Engineer: The target is a DUF4123 domain-containing protein from Sphingobacteriales, possibly just one domain of it, and the binder is a 79-residue minibinder.

Target sequence: MTQLDYFFTHPNGTTESYQLIRFALQEPWRIILEGEYLGSVEKVGEEWRQLSGGDLDTAFFNGITTFIESQHFNSLPNEILSRWPKLVQEVVMRSDQEYLVICREGIHFEHFYRIFTRFVPLMLKDEWPVTFQVYNHDFSEDFNAIMNPEKKHRPPAYQAWNA

Starting binder: SAEEKQREVASLLAEAAKLLRDNPPEAEETIERLEKIRKEAFKVLISDIKDGAFTNEEKGEILLFLEYAVYDAREKRRQ

Modelled complex:
């Protein structure tokens, strides 16, 4: 189960804390307010849509989908590319928990294995495990790495789901 | 208990299936009843912490069925 905390300020100036949850990968995000399941949204291709619940105000819907898109797991491909621009050719996000990494031609792949496994855990900010499938340039060698997050700087969110 | 939660969810899914079989799916009342079933199922599934009645994958699949049922009904109603 994955949980995000989203704060929305209504036109009257009131701010409410929503929880966005998924039980497993590639599921809709379920929108919860104080334990009540209001509805769900998902991204299909490049577009977001609401699957369930009553009509969401456009500003609220856009706020939620923008917030989900801005999460660290969506930016991680570019961060990896920026960290190792001479070693990594491409990073593909398959989900918020699964990434493909394709190395450049001419690198020492076992050396990259040691660098990647040592330093990529320090780049993870999400509270869930992340899987990397790493290939050399021609896919003749690979390794799979399951990375647990580093010890948290603060406890996980203790929202209504901490029961 | 795990068995009680499994029976409750099975009953909710059976109710949803019967509703879709016996009623026009695009009717507003059908959609409202599906939404109620979705919310009731969510309450059972999120409360399933200690009993282990469902895996997280199973919880997601159950909710996804109900969520798509609502979505499909609303798409048909657009006519």
């Amino acid at each position: 189960m994955t949980q995000l905390d989203y704060f929305f300020t209504h036109p009257n100036g009131t701010t409410e804390s929503y929880q966005l949850i998924r039980f497993a990968l590639q599921e809709p995000w379920r929108i919860i307010l104080e334990g009540e399941y209001l509805g769900s949204v998902e991204k299909v291709g490049e577009e977001w849509r609401q699957l369930s619940g009553g009509d969401l105000d456009t500003a609220f819907f856009n706020g939620i989908t923008t917030f989900i898109e801005s999460q660290h797991f969506n930016s991680l491909p570019n961060e990896i590319l920026s960290r190792w621009p001479k070693l990594v050719q491409e990073v593909v996000m398959r989900s918020d928990q699964e990434y493909l990494v394709i190395c450049r031609e001419g690198i020492h792949f076992e050396h990259f294995y040691r660098i990647f496994t040592r330093f990529v855990p320090l780049m993870l900010k999400d509270e869930w495990p992340v899987t990397f499938q790493v290939y050399n340039h021609d896919f003749s060698e690979d390794f799979n790495a399951i990375m647990n997050p580093e010890k948290k700087h603060r406890p996980p969110a203790y929202q209504a789901w901490n029961a | 208990s795990a068995e009680e939660k499994q029976r409750e969810v099975a009953s909710l899914l059976a109710e949803a299936a019967k509703l879709l079989r016996d009623n026009p799916p695009e009717a507003e009342e059908t959609i409202e009843r599906l939404e109620k079933i979705r919310k009731e199922a969510f309450k059972v599934l999120i409360s399933d912490i200690k009993d282990g009645a469902f895996t997280n994958e199973e919880k997601g699949e159950i909710l996804l069925f109900l969520e798509y049922a609502v979505y499909d009904a609303r798409e048909k109603r657009r006519q």

Where do they meet?

Analyst: The binder's second and third helices lie against target strands bearing Arg30, Tyr37, Glu42 and Leu51, and loops bearing Phe23 and Gly53. All structures and shifts in binding here are computed from predicted interfaces, not measured. Each design alters the best one so far, called the template.

Engineer: The first change is Asn56 to Gly, in the binder's third helix. The Asn rests against target Phe23. What happens?

Analyst: Predicted binding is weaker, and the binder cannot be placed reliably. Glycine removes the side chain and tends to loosen helices, either of which may contribute.

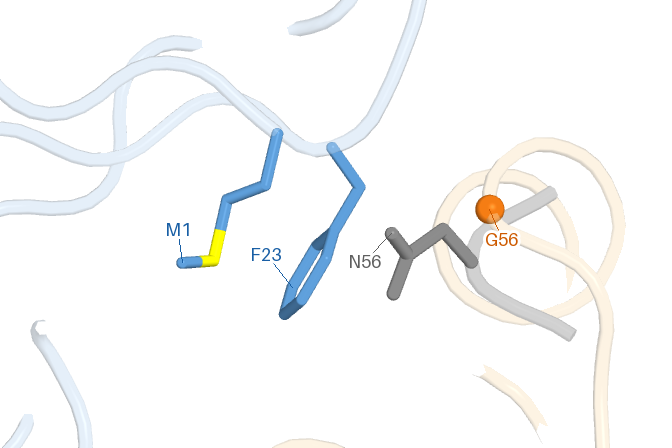
Binder Asn56 to Gly, with the old side chain in gray, the new residue in orange, and target Met1 and Phe23 in blue. Only one of the repeated predictions is pictured each time, with dashes for its possible hydrogen bonds; the text counts only contacts that most of the models share.

Engineer: Binder Lys59, a turn along that helix, also touches target Phe23. What about Lys59 to Glu?

Analyst: It comes out behind in the prediction, with no dependable arrangement to inspect. Possibly lysine's longer hydrocarbon stretch suits the aromatic ring better than a carboxylate does.

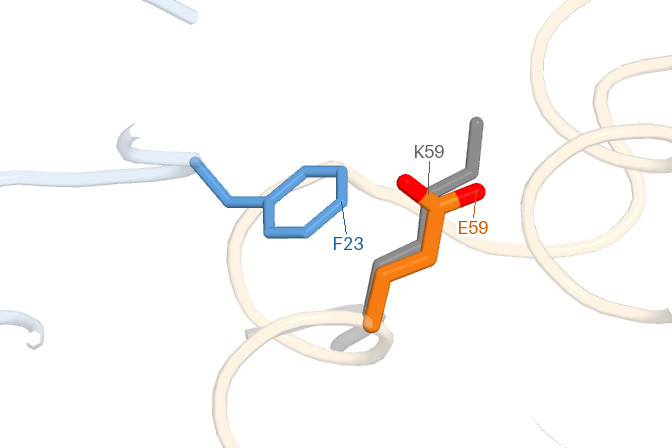
Binder Lys59 to Glu, with target Phe23.

Engineer: Arg74, late in the third helix, hydrogen-bonds to the backbone of target Gly53. How does Arg74 to Lys fare?

Analyst: The modelled interaction gets stronger, and this design becomes the template. Lys74 only grazes Gly53, and binder Glu35 loses its own bond to that backbone. Meanwhile binder Ile49 reaches target Met1, and binder Tyr68 gains a hydrogen bond to target Arg49. The benefit may come from the interface settling differently, since the local contact doesn't explain it.

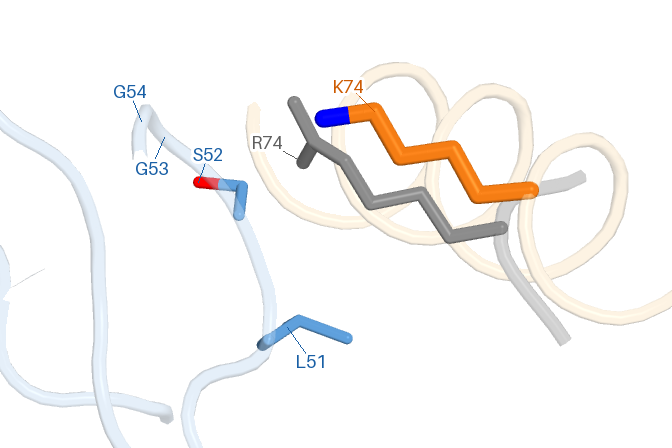
Binder Arg74 to Lys, with target Leu51, Ser52, Gly53 and Gly54.

Engineer: Next come Ile49 to Trp, Leu63 to Gln and Tyr68 to Phe together. Ile49, in a loop, touches target Met1. In the third helix, Leu63 lies against target Phe23 and Arg30, while Tyr68 hydrogen-bonds to target Glu42 and Arg49 and touches Leu51.

Analyst: This is expected to be a much weaker binder, and its position is uncertain. Trp adds bulk, Gln puts a polar group beside an aromatic ring, and Phe lacks the hydrogen-bonding hydroxyl. Any of these could be responsible.

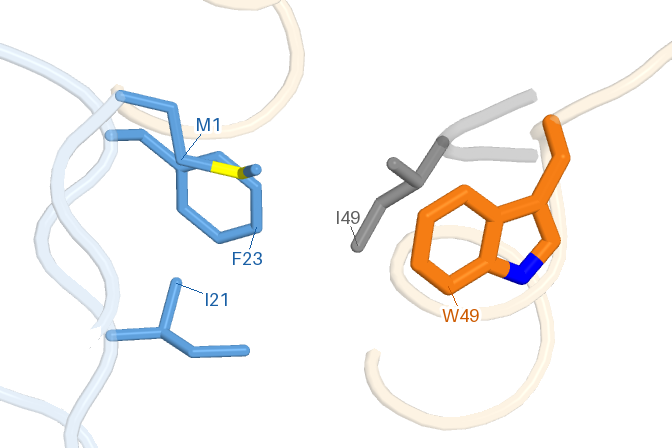
Binder Ile49 to Trp, overlaid on the template's pose, with target Met1, Ile21 and Phe23.

Engineer: In the second helix, Arg38 leans on target Tyr37. What does Arg38 to Asn do?

Analyst: It is predicted to impair binding severely, leaving no trustworthy placement. Arginine's long chain and flat charged tip suit an aromatic neighbor, and Asn is probably too short to substitute.

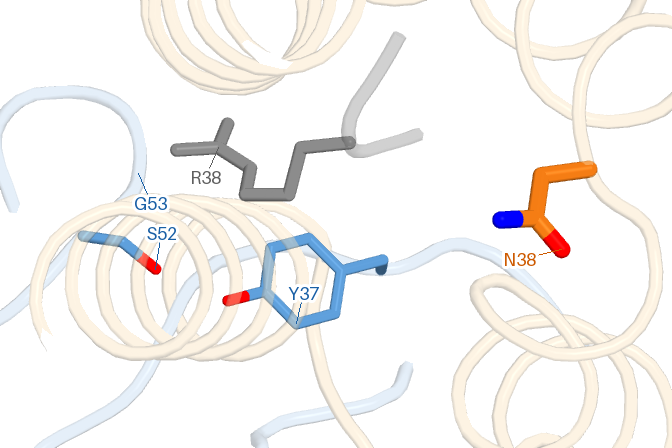
Binder Arg38 to Asn, overlaid on the template's pose, with target Tyr37, Ser52 and Gly53.

Engineer: And Tyr68 to Arg alone? The template's Tyr bonds to target Glu42 and Arg49 and sits against Leu51.

Analyst: The modelled interaction gets weaker. Arg68 finds no lasting partner, and binder Ile49 leaves target Met1. A flexible cation seems a poor replacement for a ring that covers a hydrophobic residue while presenting a hydroxyl.

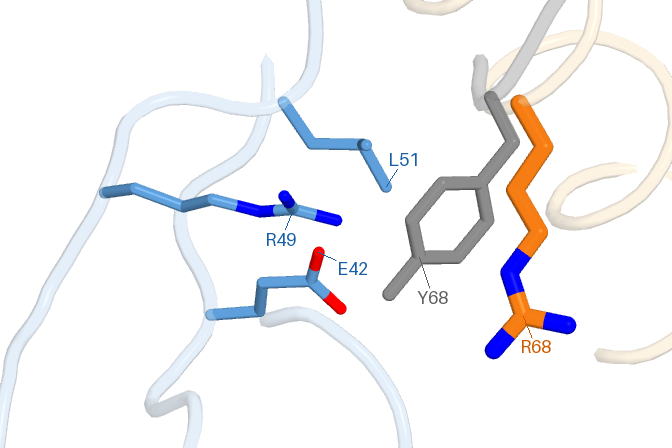
Binder Tyr68 to Arg, with target Glu42, Arg49 and Leu51.

Engineer: Back at binder Asn56, which still touches target Phe23, what about Asn56 to Thr?

Analyst: That falls far behind in the prediction, and no clear docking emerges. Thr branches close to the backbone and, like Gly, lacks the amide, so Asn's particular shape may matter here.

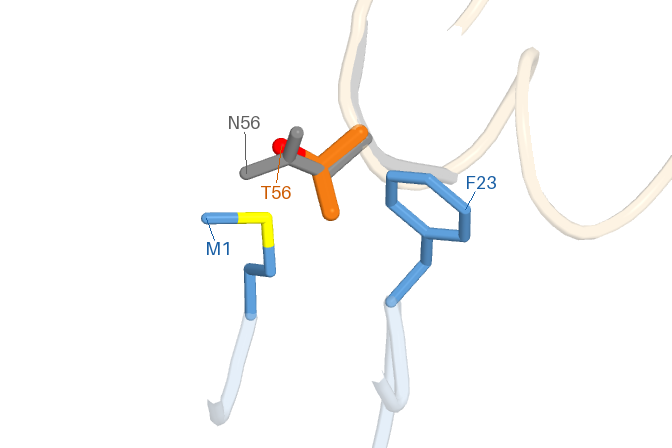
Binder Asn56 to Thr, overlaid on the template's pose, with target Met1 and Phe23.

Engineer: Another design combines binder Glu29 to Asp, Lys36 to Glu and Leu64 to Ser. The first two sit in the second helix without persistent target contacts. Leu64, in the third, touches target Pro28.

Analyst: Predicted binding is stronger, so all three join Lys74 in the template. Ser64 hydrogen-bonds to target Arg30, while the other two still have no stable partner. Binder Glu35 regains its bond to target Gly53, binder Arg38 bonds to the backbone of target Leu38, and binder Glu67 meets target Ser40. Binder Ile49 loses target Met1, and binder Tyr68 its bond to target Arg49. A small hydroxyl beside Arg30 is a plausible benefit, but no design isolates it.

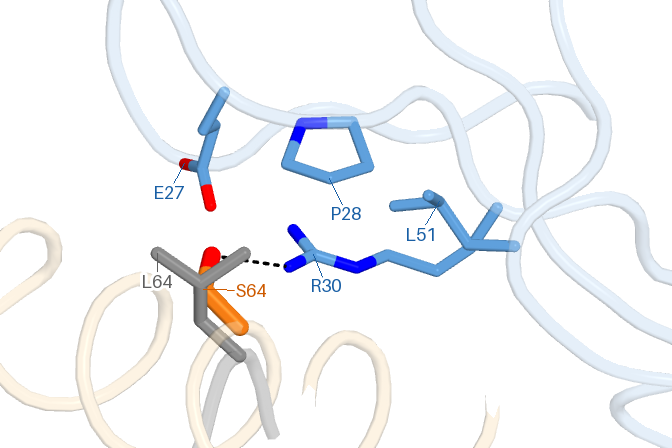
Binder Leu64 to Ser, with target Glu27, Pro28, Arg30 and Leu51.

Engineer: Now take Lys39 to Arg, Ile46 to Val and Lys74 to Leu. In the second helix, Lys39 brushes target Glu36 and Tyr37, and Ile46 contacts target Phe23 and Trp161. In this template, Lys74 hydrogen-bonds to the backbone of target Gly53.

Analyst: Predicted binding is much weaker, and the new contacts can't be read reliably. Leu's side chain cannot make that hydrogen bond, Val has less reach than Ile, and Arg is bulkier than Lys. Their effects can't be separated.

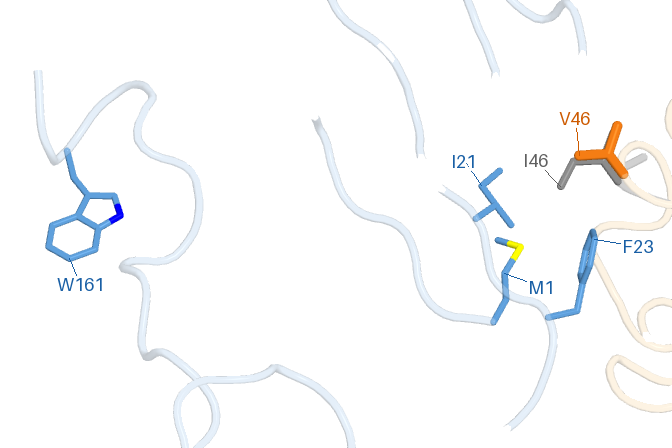
Binder Ile46 to Val, with target Met1, Ile21, Phe23 and Trp161.

Engineer: Val70, in the third helix, sits against target Ser52. What comes of Val70 to Ile?

Analyst: It is predicted to improve binding and is carried into the template. Ile70 keeps the Ser52 contact, although the backbone hydrogen bond between binder Tyr71 and target Leu51 disappears. The extra carbon may fill the space better, and Ile also suits a helix somewhat better than Val.

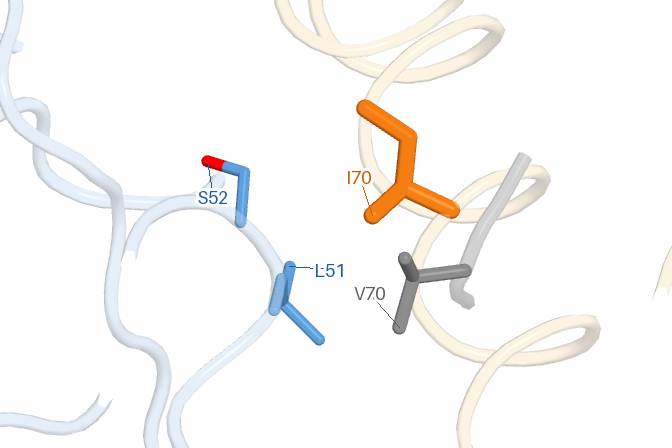
Binder Val70 to Ile, with target Leu51 and Ser52.

Engineer: What does Tyr68 to Arg do on this template? Here the Tyr hydrogen-bonds to target Glu42 and rests against both Glu42 and Leu51.

Analyst: The modelled interaction gets much weaker. Arg68 forms a salt bridge with Glu42 and touches Leu51, but sits near the positive charge of target Arg49. Binder Glu35 loses target Ser52 and its bond to Gly53, and binder Arg38 loses its bond to the backbone of target Tyr37. Repulsion and these losses may outweigh the salt bridge and the new contacts from binder Gly60 to target Arg30 and binder Glu67 to target Ser52.

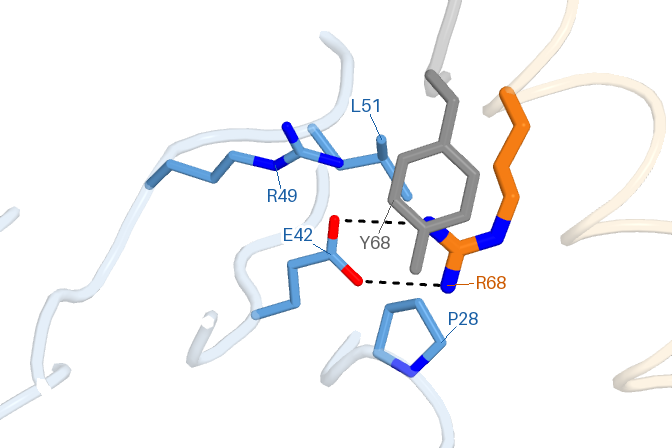
Binder Tyr68 to Arg, with target Pro28, Glu42, Arg49 and Leu51.

Engineer: Binder Ile46 now contacts just Phe23 on the target. How about Ile46 to Leu?

Analyst: This is expected to be a weaker binder. Leu46 still meets Phe23, binder Ile49 reaches target Gln89, and binder Tyr71 recovers its backbone bond to target Leu51. Those contacts don't account for the decline.

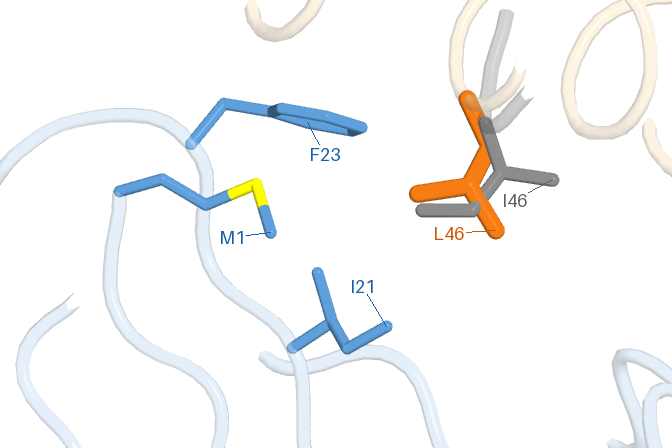
Binder Ile46 to Leu, with target Met1, Ile21 and Phe23.

Engineer: Suppose Tyr68 to Arg comes with Glu28 to Pro and Leu45 to Phe. Those two second-helix residues have no regular target contact, while Tyr68 engages target Glu42 and Leu51.

Analyst: The design comes out behind in the prediction. Pro28 finds no partner, Phe45 skims target Phe23, and binder Glu67 gains a hydrogen bond to target Ser40. Arg68 again pairs with Glu42 close to target Arg49, this time without the Leu51 contact. Losing the Tyr may be the cost, though proline could also strain the helix.

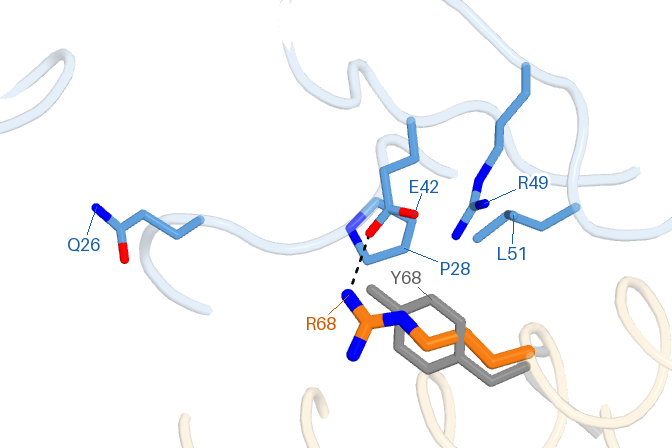
Binder Tyr68 to Arg, with target Gln26, Pro28, Glu42, Arg49 and Leu51.

Engineer: What about Arg38 to Ser, Lys39 to Pro and Ile46 to Trp, all in the second helix? Arg38 bonds to the target backbone at Tyr37 and Leu38 and touches Tyr37 and Ser52. Lys39 forms a salt bridge with target Glu36, and Ile46 meets target Phe23.

Analyst: Together they are predicted to impair binding greatly, and the binder has no convincing position. Ser lacks arginine's reach, Pro removes a charge and disrupts helices, and Trp may crowd Phe23. No single change can be blamed.

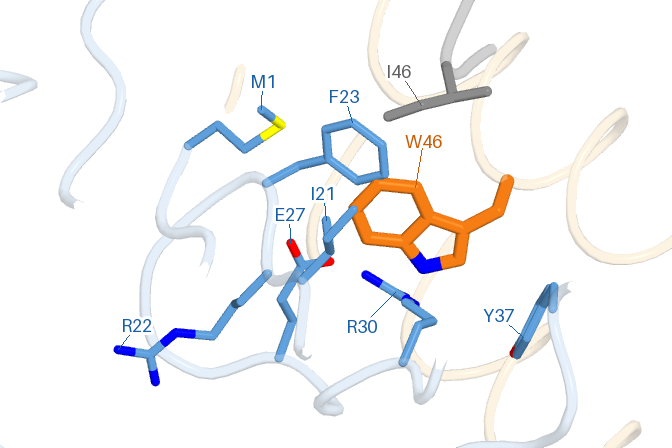
Binder Ile46 to Trp, overlaid on the template's pose, with target residues including Ile21, Phe23, Arg30 and Tyr37.

Engineer: In the third helix, consider Glu67 to Gln, Tyr68 to Phe and Tyr71 to Met. Glu67 forms a salt bridge with target Arg30, hydrogen-bonds to Tyr37 and touches Ser40 and Leu51. Tyr68 engages target Glu42 and Leu51, and Tyr71 lies over target Arg49 and Leu51.

Analyst: Predicted binding is far weaker, with the docking unresolved. The design gives up a negative charge, the hydroxyl facing Glu42 and an aromatic ring at once. Each loss plausibly matters, but their shares are unknown.

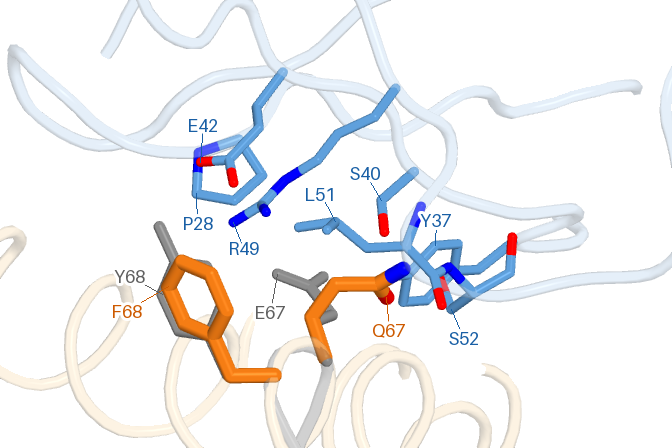
Binder Glu67 to Gln and Tyr68 to Phe, overlaid on the template's pose, with target residues including Tyr37, Ser40, Glu42 and Leu51.

Engineer: How does Asn56 to Asp do, where the binder's Asn touches target Phe23?

Analyst: It is expected to be a far weaker binder. Asp56 trades Phe23 for a hydrogen bond to the backbone of target Met1. Binder Gly60 gains target Arg30 and binder Glu67 gains target Ser52, but binder Glu35 loses Ser52, and binder Arg38 loses its bonds to the target backbone. The charge may pull the binder out of alignment. Taken with Gly and Thr, this suggests that both Asn's shape and its neutrality matter.

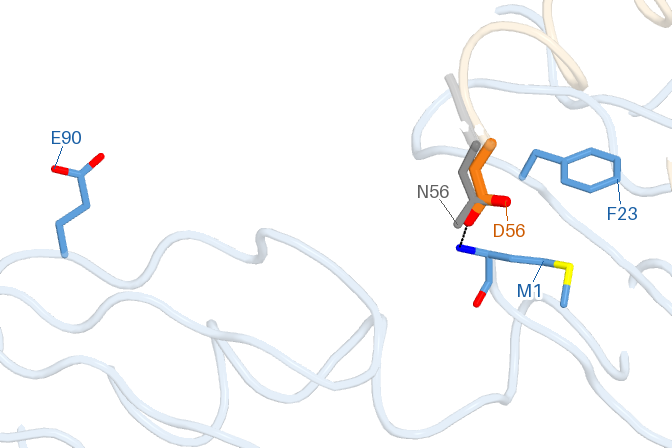
Binder Asn56 to Asp, with target Met1, Phe23 and Glu90.

Engineer: And Tyr71 to Lys, replacing the binder ring that covers target Arg49 and Leu51?

Analyst: The modelled interaction weakens sharply. Lys71 keeps only Leu51. Binder Glu67 gains target Ser52, but binder Glu35 loses Ser52 and its bond to target Gly53, and binder Arg38 its bond to target Tyr37. An aromatic face probably suits Arg49 better than another positive charge does.

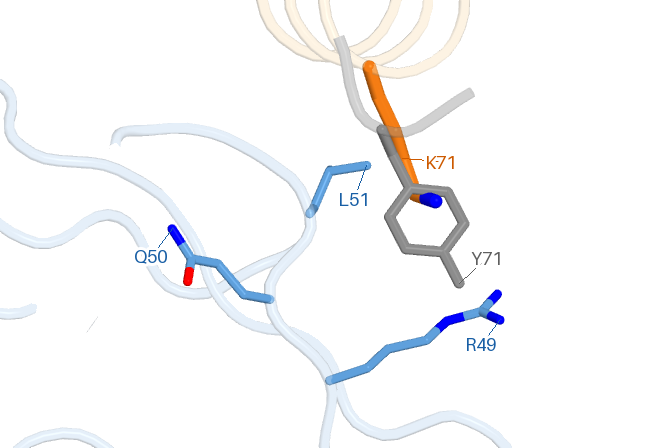
Binder Tyr71 to Lys, with target Arg49, Gln50 and Leu51.

Engineer: Which design is best overall?

Analyst: The one carrying Glu29 to Asp, Lys36 to Glu, Leu64 to Ser, Val70 to Ile and Arg74 to Lys. It comes out far ahead of the starting binder in the prediction, with a confidently modelled interface.

Final sequence: SAEEKQREVASLLAEAAKLLRDNPPEAEDTIERLEEIRKEAFKVLISDIKDGAFTNEEKGEILSFLEYAIYDAKEKRRQ

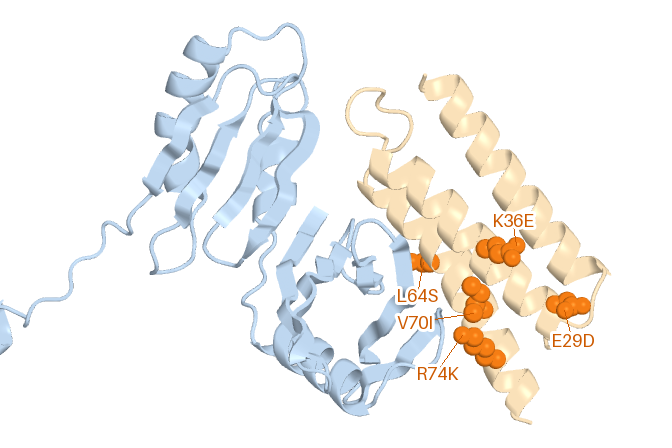
The whole final complex, with the target in pale blue, the binder in pale orange and side chains that differ from the start as orange spheres.

Engineer: So what does this target want from a binder?

Analyst: Around target Phe23, the predictions favor binder Ile46, the neutral amide of Asn56 and the long chain of Lys59. Hydrophobic Phe42 and Leu63 complete that patch on the binder, though neither is tested alone. Along the target's strands, the predictions favor a long Arg38 reaching target Tyr37 and the nearby backbone, and tyrosines at binder positions 68 and 71 facing target Glu42, Arg49 and Leu51. Near target Ser52 and Gly53, they prefer Ile to Val at binder position 70, and Lys to Arg at 74.

Polar contacts complete the modelled interface, with their individual value less certain: binder Glu67 and Ser64 meet target Arg30, binder Lys39 pairs with target Glu36, and binder Glu35 bonds to target Gly53.

On the binder, the predictions disfavor positive side chains in place of those tyrosines, a shorter residue at 38, Leu at 46, Glu at 59, and Gly, Thr or Asp at 56. Proline in the second helix is also suspect, though it appears only alongside other changes.